Target, the alphaproteobacterial alpha-D-ribose 1-methylphosphonate 5-triphosphate synthase subunit PhnG: MMEVFNRKQALDILANAPADVLLQTYGVLEAQMPRAAPVRGPEIGTVMVRGKIGGGGAAFNLGEASVTRATVKLATGEVGHSIVLGRDQRKAHIVAHLDALRQSPDWVARIDDEIVRPALAILEDTKLRRAEETEATKVDFFTVARGED

Starting minibinder, 81 residues: GRFDLDDDNLVVYVVRFSDDDDDSSPIRMIIDFRNHRVRFIDEDTDVELSVPADFYQADDNVIVVRIISFDAEATFRIYFQ

Predicted structure:
Amino acid sequence: MMEVFNRKQALDILANAPADVLLQTYGVLEAQMPRAAPVRGPEIGTVMVRGKIGGGGAAFNLGEASVTRATVKLATGEVGHSIVLGRDQRKAHIVAHLDALRQSPDWVARIDDEIVRPALAILEDTKLRRAEETEATKVDFFTVARGED
Amino acid sequence: GRFDLDDDNLVVYVVRFSDDDDDSSPIRMIIDFRNHRVRFIDEDTDVELSVPADFYQADDNVIVVRIISFDAEATFRIYFQ
């Protein structure tokens, strides 16, 4: 094994990966996997605007985001969790199941080699394409200072 | 005009999972301007999702935050005072 992901890295890769890629690669291994029993969710949550910016005034948000979370448990005791952007309950279940499996010495290398690394390759390729497309037309990113004039 | 950072440049929102479920632990949504990411943290499990985000200044006191993934998209406007 040449590269080891920590849990946070693996969860980020899996949660950011396209759902169809995860479903395909997970589907190849699913029949061999220990089963995962739902503990919480999958459940969909929505953003509620209630931030603090600059210490004053209520934040105001014009938009919606949904996230889906899940928690599962393997018969062998491992507990997996997930958060994914959007409303895809099956993706949330799959990511939580993979998170639980990655805690098993019997499974972690196979999940990493057959699911996590292919997902990472897609994410890295997408990142490269976006960087190339924006190079000539790069938009300055601003960070708002909480200044007083 | 131009805006500059003062602090950690974090804006925190709360994600609700049910209108009637006050016992549910929330997920915090953090807009991390410094690192160009939006982070979702489940306070019960310590699990985090970090997604890339684009930030665009729409007005002197307005920032647009755009989160884009393969499966979902969200856009917010943040008003400062």

The site spanned the target's strand around Gly45 and Thr46, a sheet surface bearing Val67, Arg69, Ile83 and Leu85, and the helix containing Lys8 and Asp12. Every structure and binding effect here was computed, not measured. Each candidate added replacements to the template, the best binder so far.

## Candidate 1

One would expect V15Y+R16V+S25W+F76Q to bind far more weakly than the starting template. The binder settled differently, and position 16 lost its backbone hydrogen bond to target Thr46. Binder Tyr15 only grazed the strand that valine had rested against, while Gln76 exchanged phenylalanine's contacts for target Glu64.

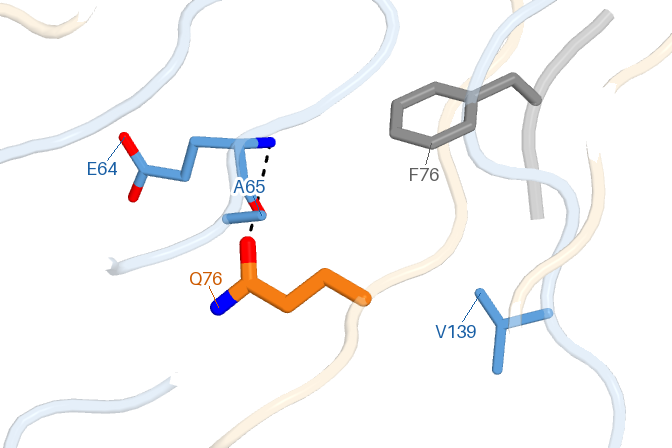
F76Q near target Glu64 and Ala65, with the old binder overlaid on the new pose (old side chain gray, new orange, target blue). Dashes in these pictures mark polar contacts in a single prediction; the text goes by what most predictions agree on, which may be fewer bonds.

## Candidate 2

F17Y+F33R+F55L was likely a much poorer binder than the template. No reliable complex emerged. Of these binder residues, only Phe17 had made steady contact, against target Glu43, Ile44, Gly45 and Arg69. An added hydroxyl may have fitted badly there, or the other replacements may have disturbed the fold.

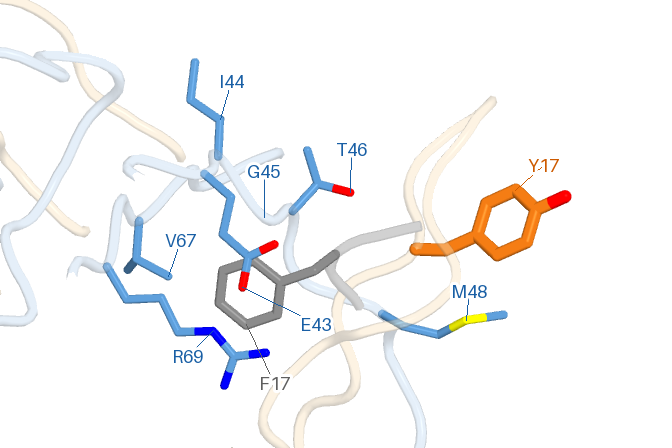
F17Y overlaid on the template's pose, near target Glu43, Gly45 and Arg69.

## Candidate 3

R16Y+A72V+R77E was predicted to associate about as readily as the template. Binder Tyr16 lost the backbone bond to target Thr46, Val72 kept alanine's contact with target Leu85, and position 77 stayed peripheral. That backbone bond was apparently dispensable here.

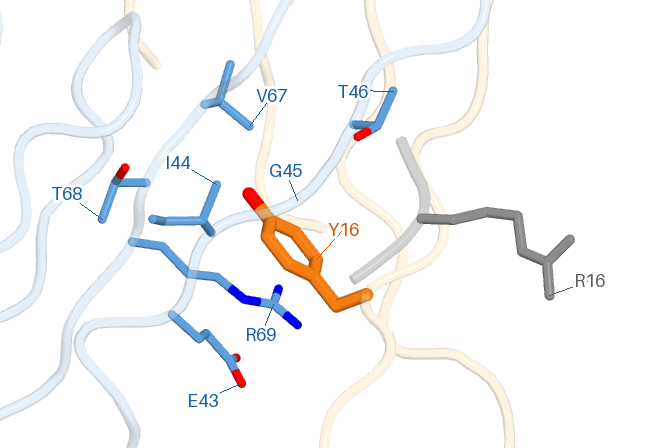
R16Y beside target Gly45 and Thr46.

## Candidate 4

One would expect F17W+A74L+Y79V to bind more weakly than the template. Binder Trp17 added target Val67 to phenylalanine's contacts and Leu74 reached target Leu85, but Val79 let go of target Phe60 and Leu62. Extra bulk may have displaced neighbors, since binder Ile27 lost target Arg69.

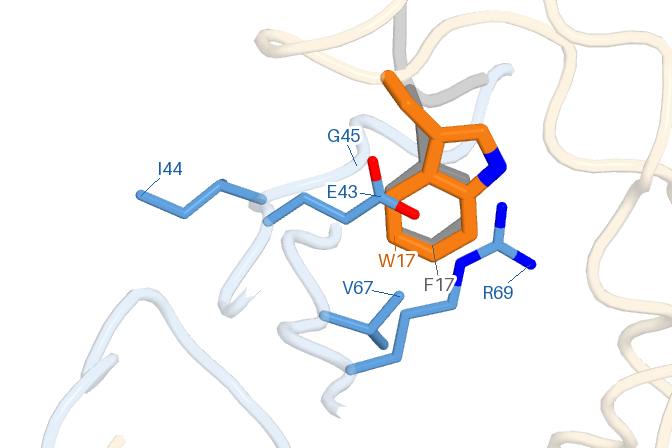
F17W among target Glu43, Val67 and Arg69.

## Candidate 5

V47S+E48Q+T75P+R77N was predicted to be a far poorer binder than the template, and its placement was uncertain. Binder Val47 had nestled among target Leu11, His81 and Ile83, a patch ill suited to small, polar serine. Glutamine also removed the charge that paired with target Lys8, and proline could have disrupted the binder's last strand.

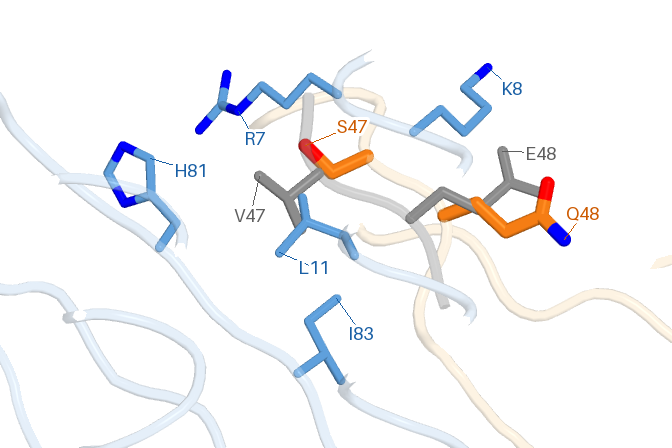
V47S+E48Q overlaid on the template's pose, near target Lys8, Leu11 and Ile83.

## Candidate 6

For D6E+E48S+F70Y, predicted association matched the template's. Binder Ser48 gave up the salt bridge to target Lys8, while Tyr70 kept the ring's contacts, added target Ile122 and hydrogen-bonded to target Thr126. Gain and loss may have cancelled. Binder position 6 stayed off the interface.

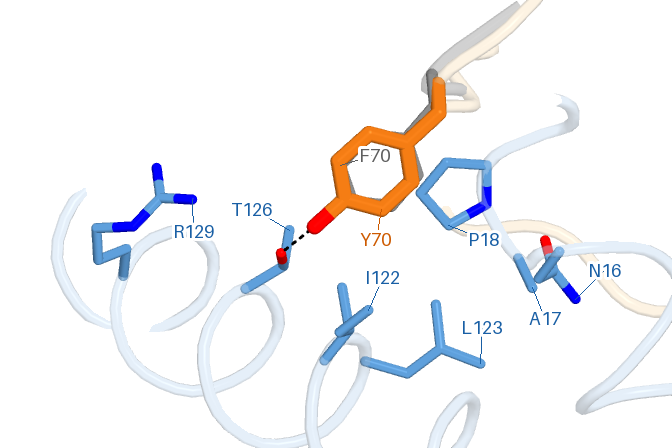
F70Y near target Pro18, Ile122 and Thr126.

## Candidate 7

One would expect F17Y+F55Y+Y79D+F80L to bind much more weakly than the template. No dependable arrangement was found. Tyrosine at binder position 17 was again a suspect, as was putting charged aspartate where Tyr79 had met the target's hydrophobic Phe60 and Leu62.

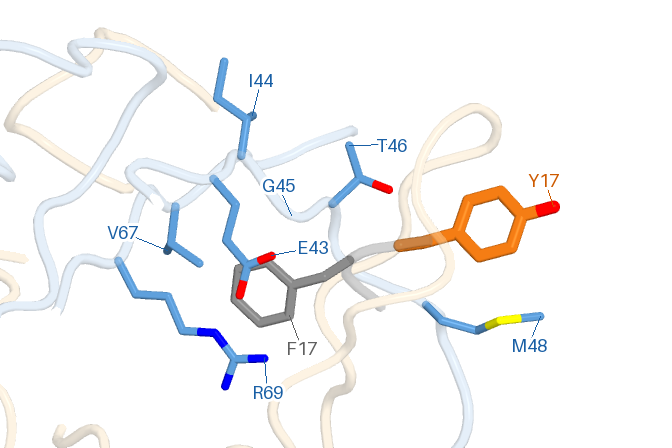
F17Y overlaid on the template's pose, beside target Ile44, Gly45 and Val67.

## Candidate 8

Y13D+R16A+F70I+Y79E was likely a poorer binder than the template. Binder Asp13 lost target Val49, Ile70 retained only target Pro18, and Glu79 merely brushed target Phe60. The binder's first strand slid, pulling Phe17 off target Glu43 through Gly45. Removing three aromatic rings plausibly loosened the fit.

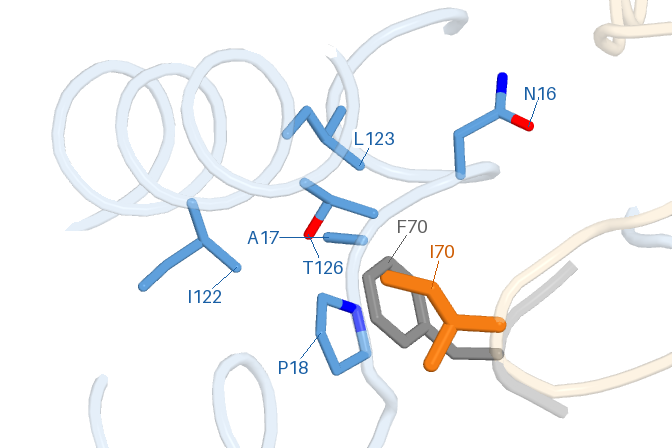
F70I near target Pro18, Leu123 and Thr126.

## Candidate 9

I27M+T45S+V51I+I68R was predicted to associate more readily than the template. Binder Ile51 reached target Leu85, whereas valine had only skimmed target Asn16, and binder Leu49 moved from Leu85 to the target's Ala15. Binder Met27 still met target Arg69 and Ile83, and Ser45 still met target His81.

Better hydrophobic filling was a plausible cause, though no replacement was tested alone. Binder Arg68 sat near target Arg130, a like-charge pairing that did not explain the gain. This candidate became the template.

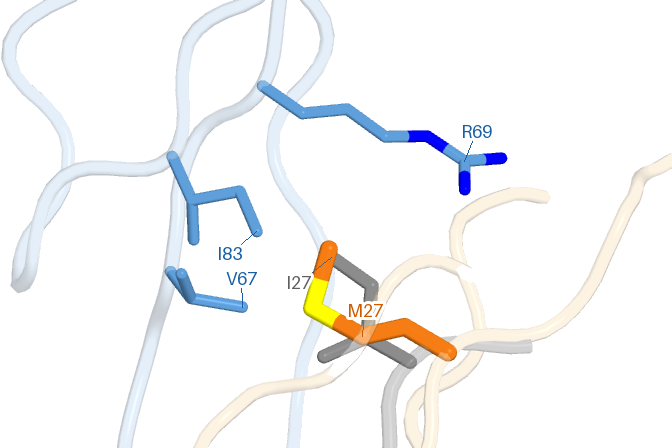
I27M against target Val67, Arg69 and Ile83.

## Candidate 10

One would expect R16Y+D71M+A72I to bind more weakly than the new template. Binder Met71 lost aspartate's salt bridge to target Lys91 and hydrogen bond to the target's Ala19 backbone, while Ile72 stayed on target Leu85. The first strand shifted, with binder Tyr16 now bonding to the backbone of target Glu43 and Gly45. R16Y had been tolerated earlier, which cast suspicion on the other two.

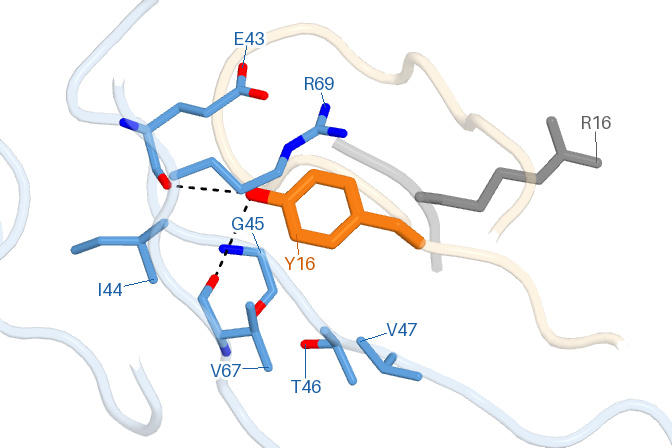
R16Y near target Glu43, Gly45 and Arg69.

## Candidate 11

F17Y+I51M+Q81L was predicted to be a poorer binder than the template. Binder Tyr17 only grazed target Gly45 and Thr46, abandoning phenylalanine's niche, and binder Tyr13 lost target Val47 and Val49. Since binder Met51 kept target Leu85 and Leu81 made no steady contact, the hydroxyl seemed the likeliest cause.

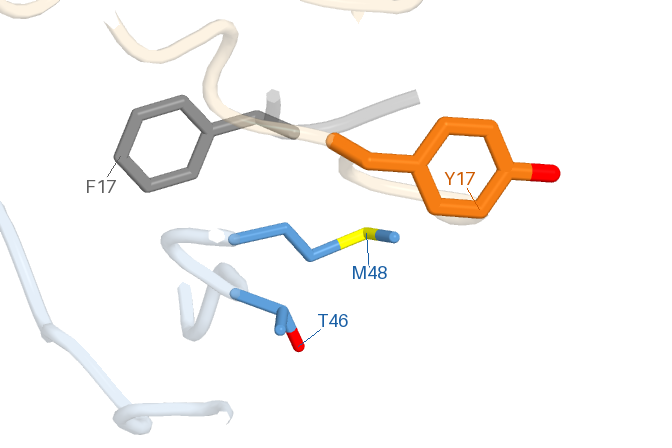
F17Y near target Thr46 and Met48, with the old binder overlaid on the new pose.

## Candidate 12

Predicted association for V14A+R16Q+L49D+I51V fell far below the template's. Binder positions 14 and 16 kept their backbone bonds, and Val51 still touched target Leu85. Binder Asp49, however, lost leucine's contacts with target Ala15 and Val84 and brought a negative charge close to target Asp12. Repulsion within a largely hydrophobic patch probably mattered most.

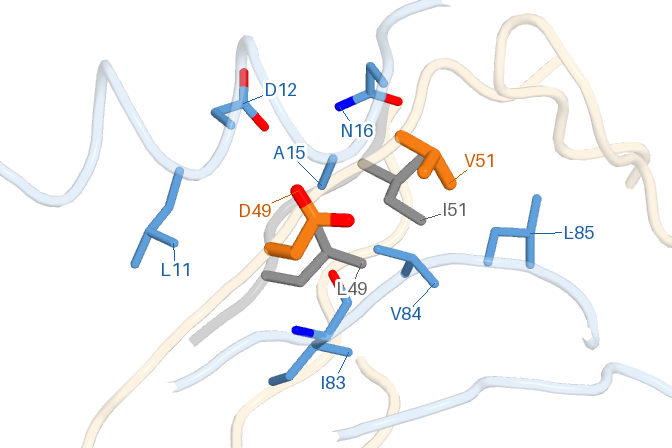
L49D+I51V near target Asp12, Ile83 and Leu85.

## Candidate 13

One would expect L10V+F17M+Y79M to bind about as tightly as the template. Binder Met17 preserved all of phenylalanine's contacts except target Val67, suggesting that a flexible nonpolar chain could stand in for the ring. Binder Met79 kept target Leu62, and Val10 remained marginal.

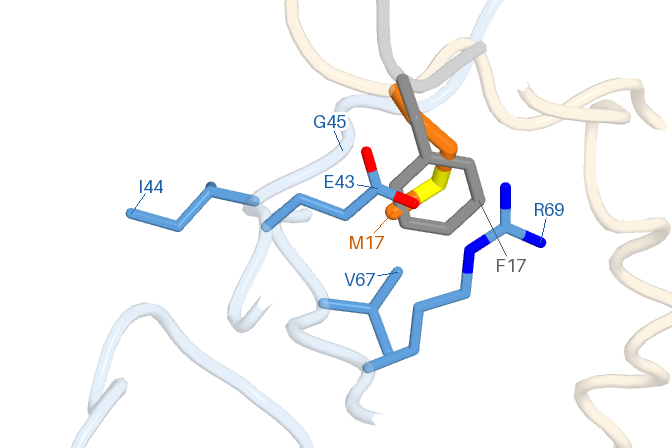
F17M among target Glu43, Gly45 and Arg69.

## Candidate 14

L49F+R68K+D71M+F76L was likely a far poorer binder than the template, with no trustworthy placement. Phenylalanine may have been too large for binder Leu49's space between target Ala15 and Ile83. Methionine also again removed the carboxylate that paired with target Lys91, so the blame could not be divided.

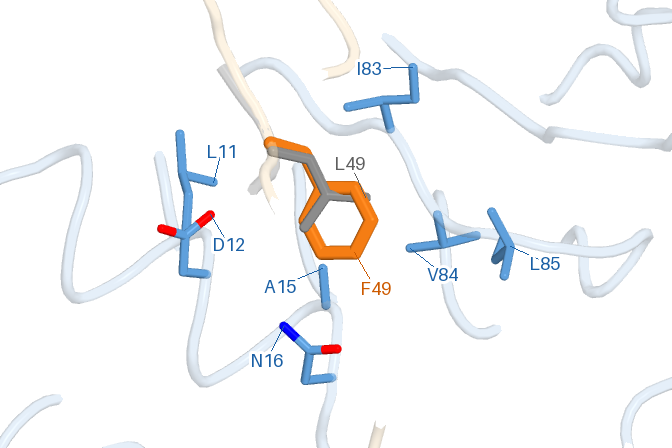
L49F near target Ala15, Ile83 and Val84.

## Candidate 15

Y13M+F70Y+Y79K was predicted to associate as readily as the template. Binder Met13 kept target Val47 and Val49, Tyr70 added target Ile122, and Lys79 lost target Leu62 but formed a backbone bond with target Phe60. Hydrophobic contact seemed sufficient at position 13, without a ring.

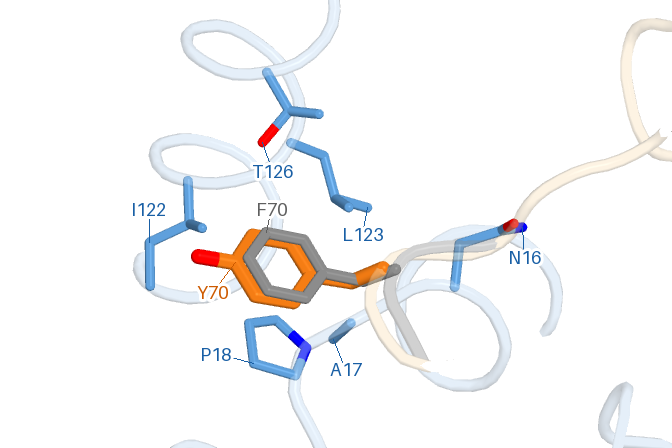
F70Y beside target Asn16, Pro18 and Ile122.

## Candidate 16

One would expect V47S+S69H+A72M+A74E to bind far more weakly than the template. Binder Ser47 lost target Leu11 and His81, and as the binder shifted, its Ser50 lost a hydrogen bond to target Asp12. Binder His69 gained a bond to target Asn16 and Met72 reached target Gly86, evidently without compensating. Binder Glu74 stayed beside target Ala65.

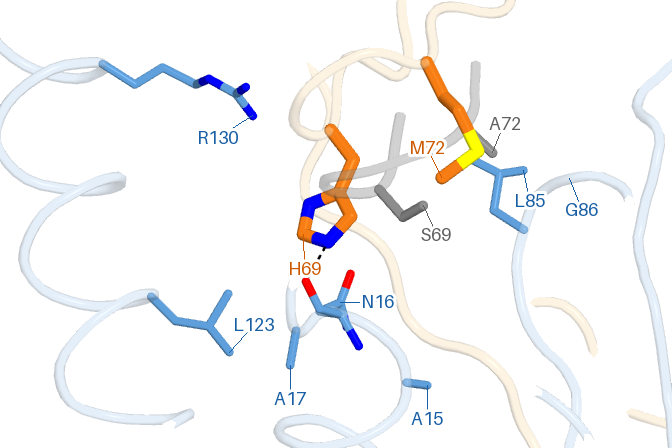
S69H+A72M near target Asn16, Leu85 and Gly86.

## Candidate 17

R2L+R16V+Y79P was likely on par with the template. Binder Val16 lost the backbone bond to target Thr46, Pro79 held only target Leu62, and Leu2 stayed clear of the interface. This suggested that R16V alone had not caused the first candidate's drop.

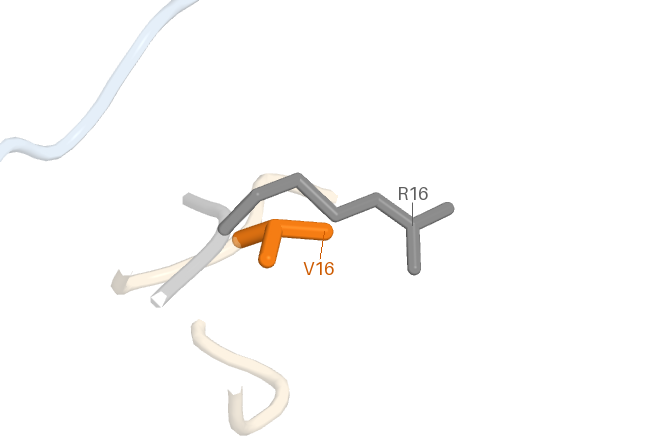
R16V, with the old binder overlaid on the new pose and no target residue close enough to draw.

## Candidate 18

S18P+E48D+E73P was predicted to associate more readily than the template. Binder Glu48 had simply leaned against target Lys8, whereas the shorter Asp48 formed both a salt bridge and a hydrogen bond involving the backbone. Nearby, binder Ser45 gained a bond to target Arg7, although binder Asp42 lost its bridge to target Arg69.

The prolines made little or no contact but may have stiffened their loops, so credit stayed shared. This candidate became the template.

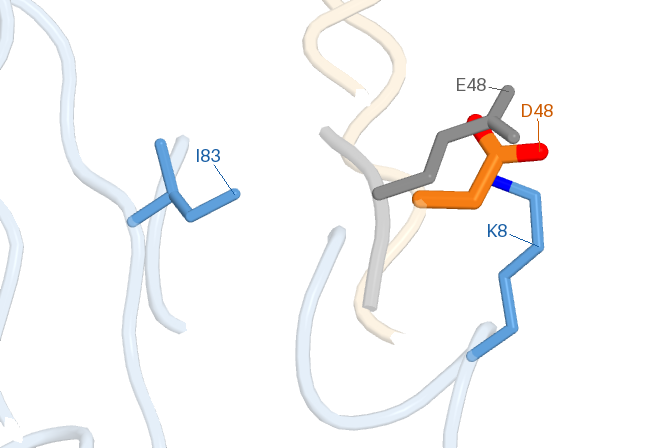
E48D near target Lys8 and Ile83.

## Candidate 19

One would expect V47I+D48E+Y79P to bind just as tightly as the template. Binder Ile47 added target Ser82, and Glu48 kept the bridge to target Lys8, while the bonds to target Arg7 disappeared and Pro79 left target Phe60. Aspartate was therefore not clearly superior at position 48.

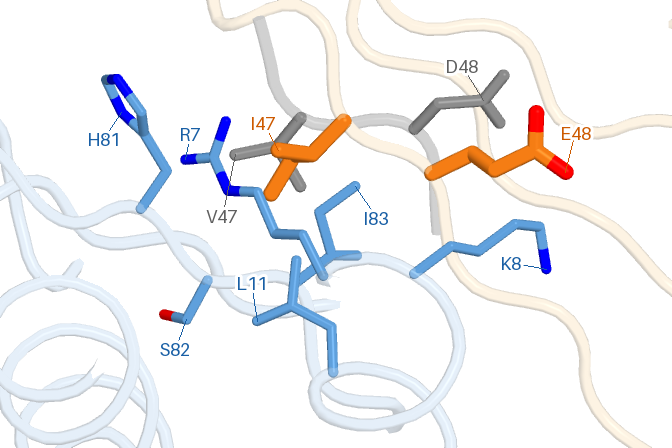
V47I+D48E near target Lys8, Leu11 and Ser82.

## The resulting binder

Candidate 18 was the best overall, carrying S18P+I27M+T45S+E48D+V51I+I68R+E73P. It had a confidently modelled interface and was predicted to bind better than the start.

Final sequence: GRFDLDDDNLVVYVVRFPDDDDDSSPMRMIIDFRNHRVRFIDEDSDVDLSIPADFYQADDNVIVVRIRSFDAPATFRIYFQ

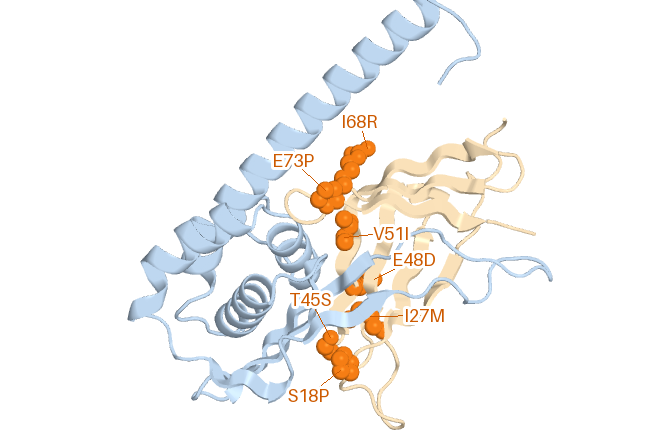
The whole complex, with the target pale blue, the binder pale orange and side chains that differ from the start as orange spheres.

## What the target favored

The predictions favored medium-sized hydrophobic side chains over the target's Leu11, Ala15, Ile83 and Leu85: valine or isoleucine at binder position 47, leucine at 49 and isoleucine at 51. Binder position 17 suited phenylalanine or methionine against target Glu43 through Gly45. Position 70 suited an aromatic ring near target Pro18, and 13 suited tyrosine or methionine over target Val47 and Val49.

Around these, the models favored binder Asp71 facing target Lys91 and an acidic residue at 48 facing target Lys8, though the latter was not essential. Binder positions 16 and 79 accepted several side chains.

The predictions argued against tyrosine at binder position 17, serine at 47, aspartate or phenylalanine at 49, methionine at 71 and acids at 79. Each was tried alongside other replacements, so these individual preferences remained inferences.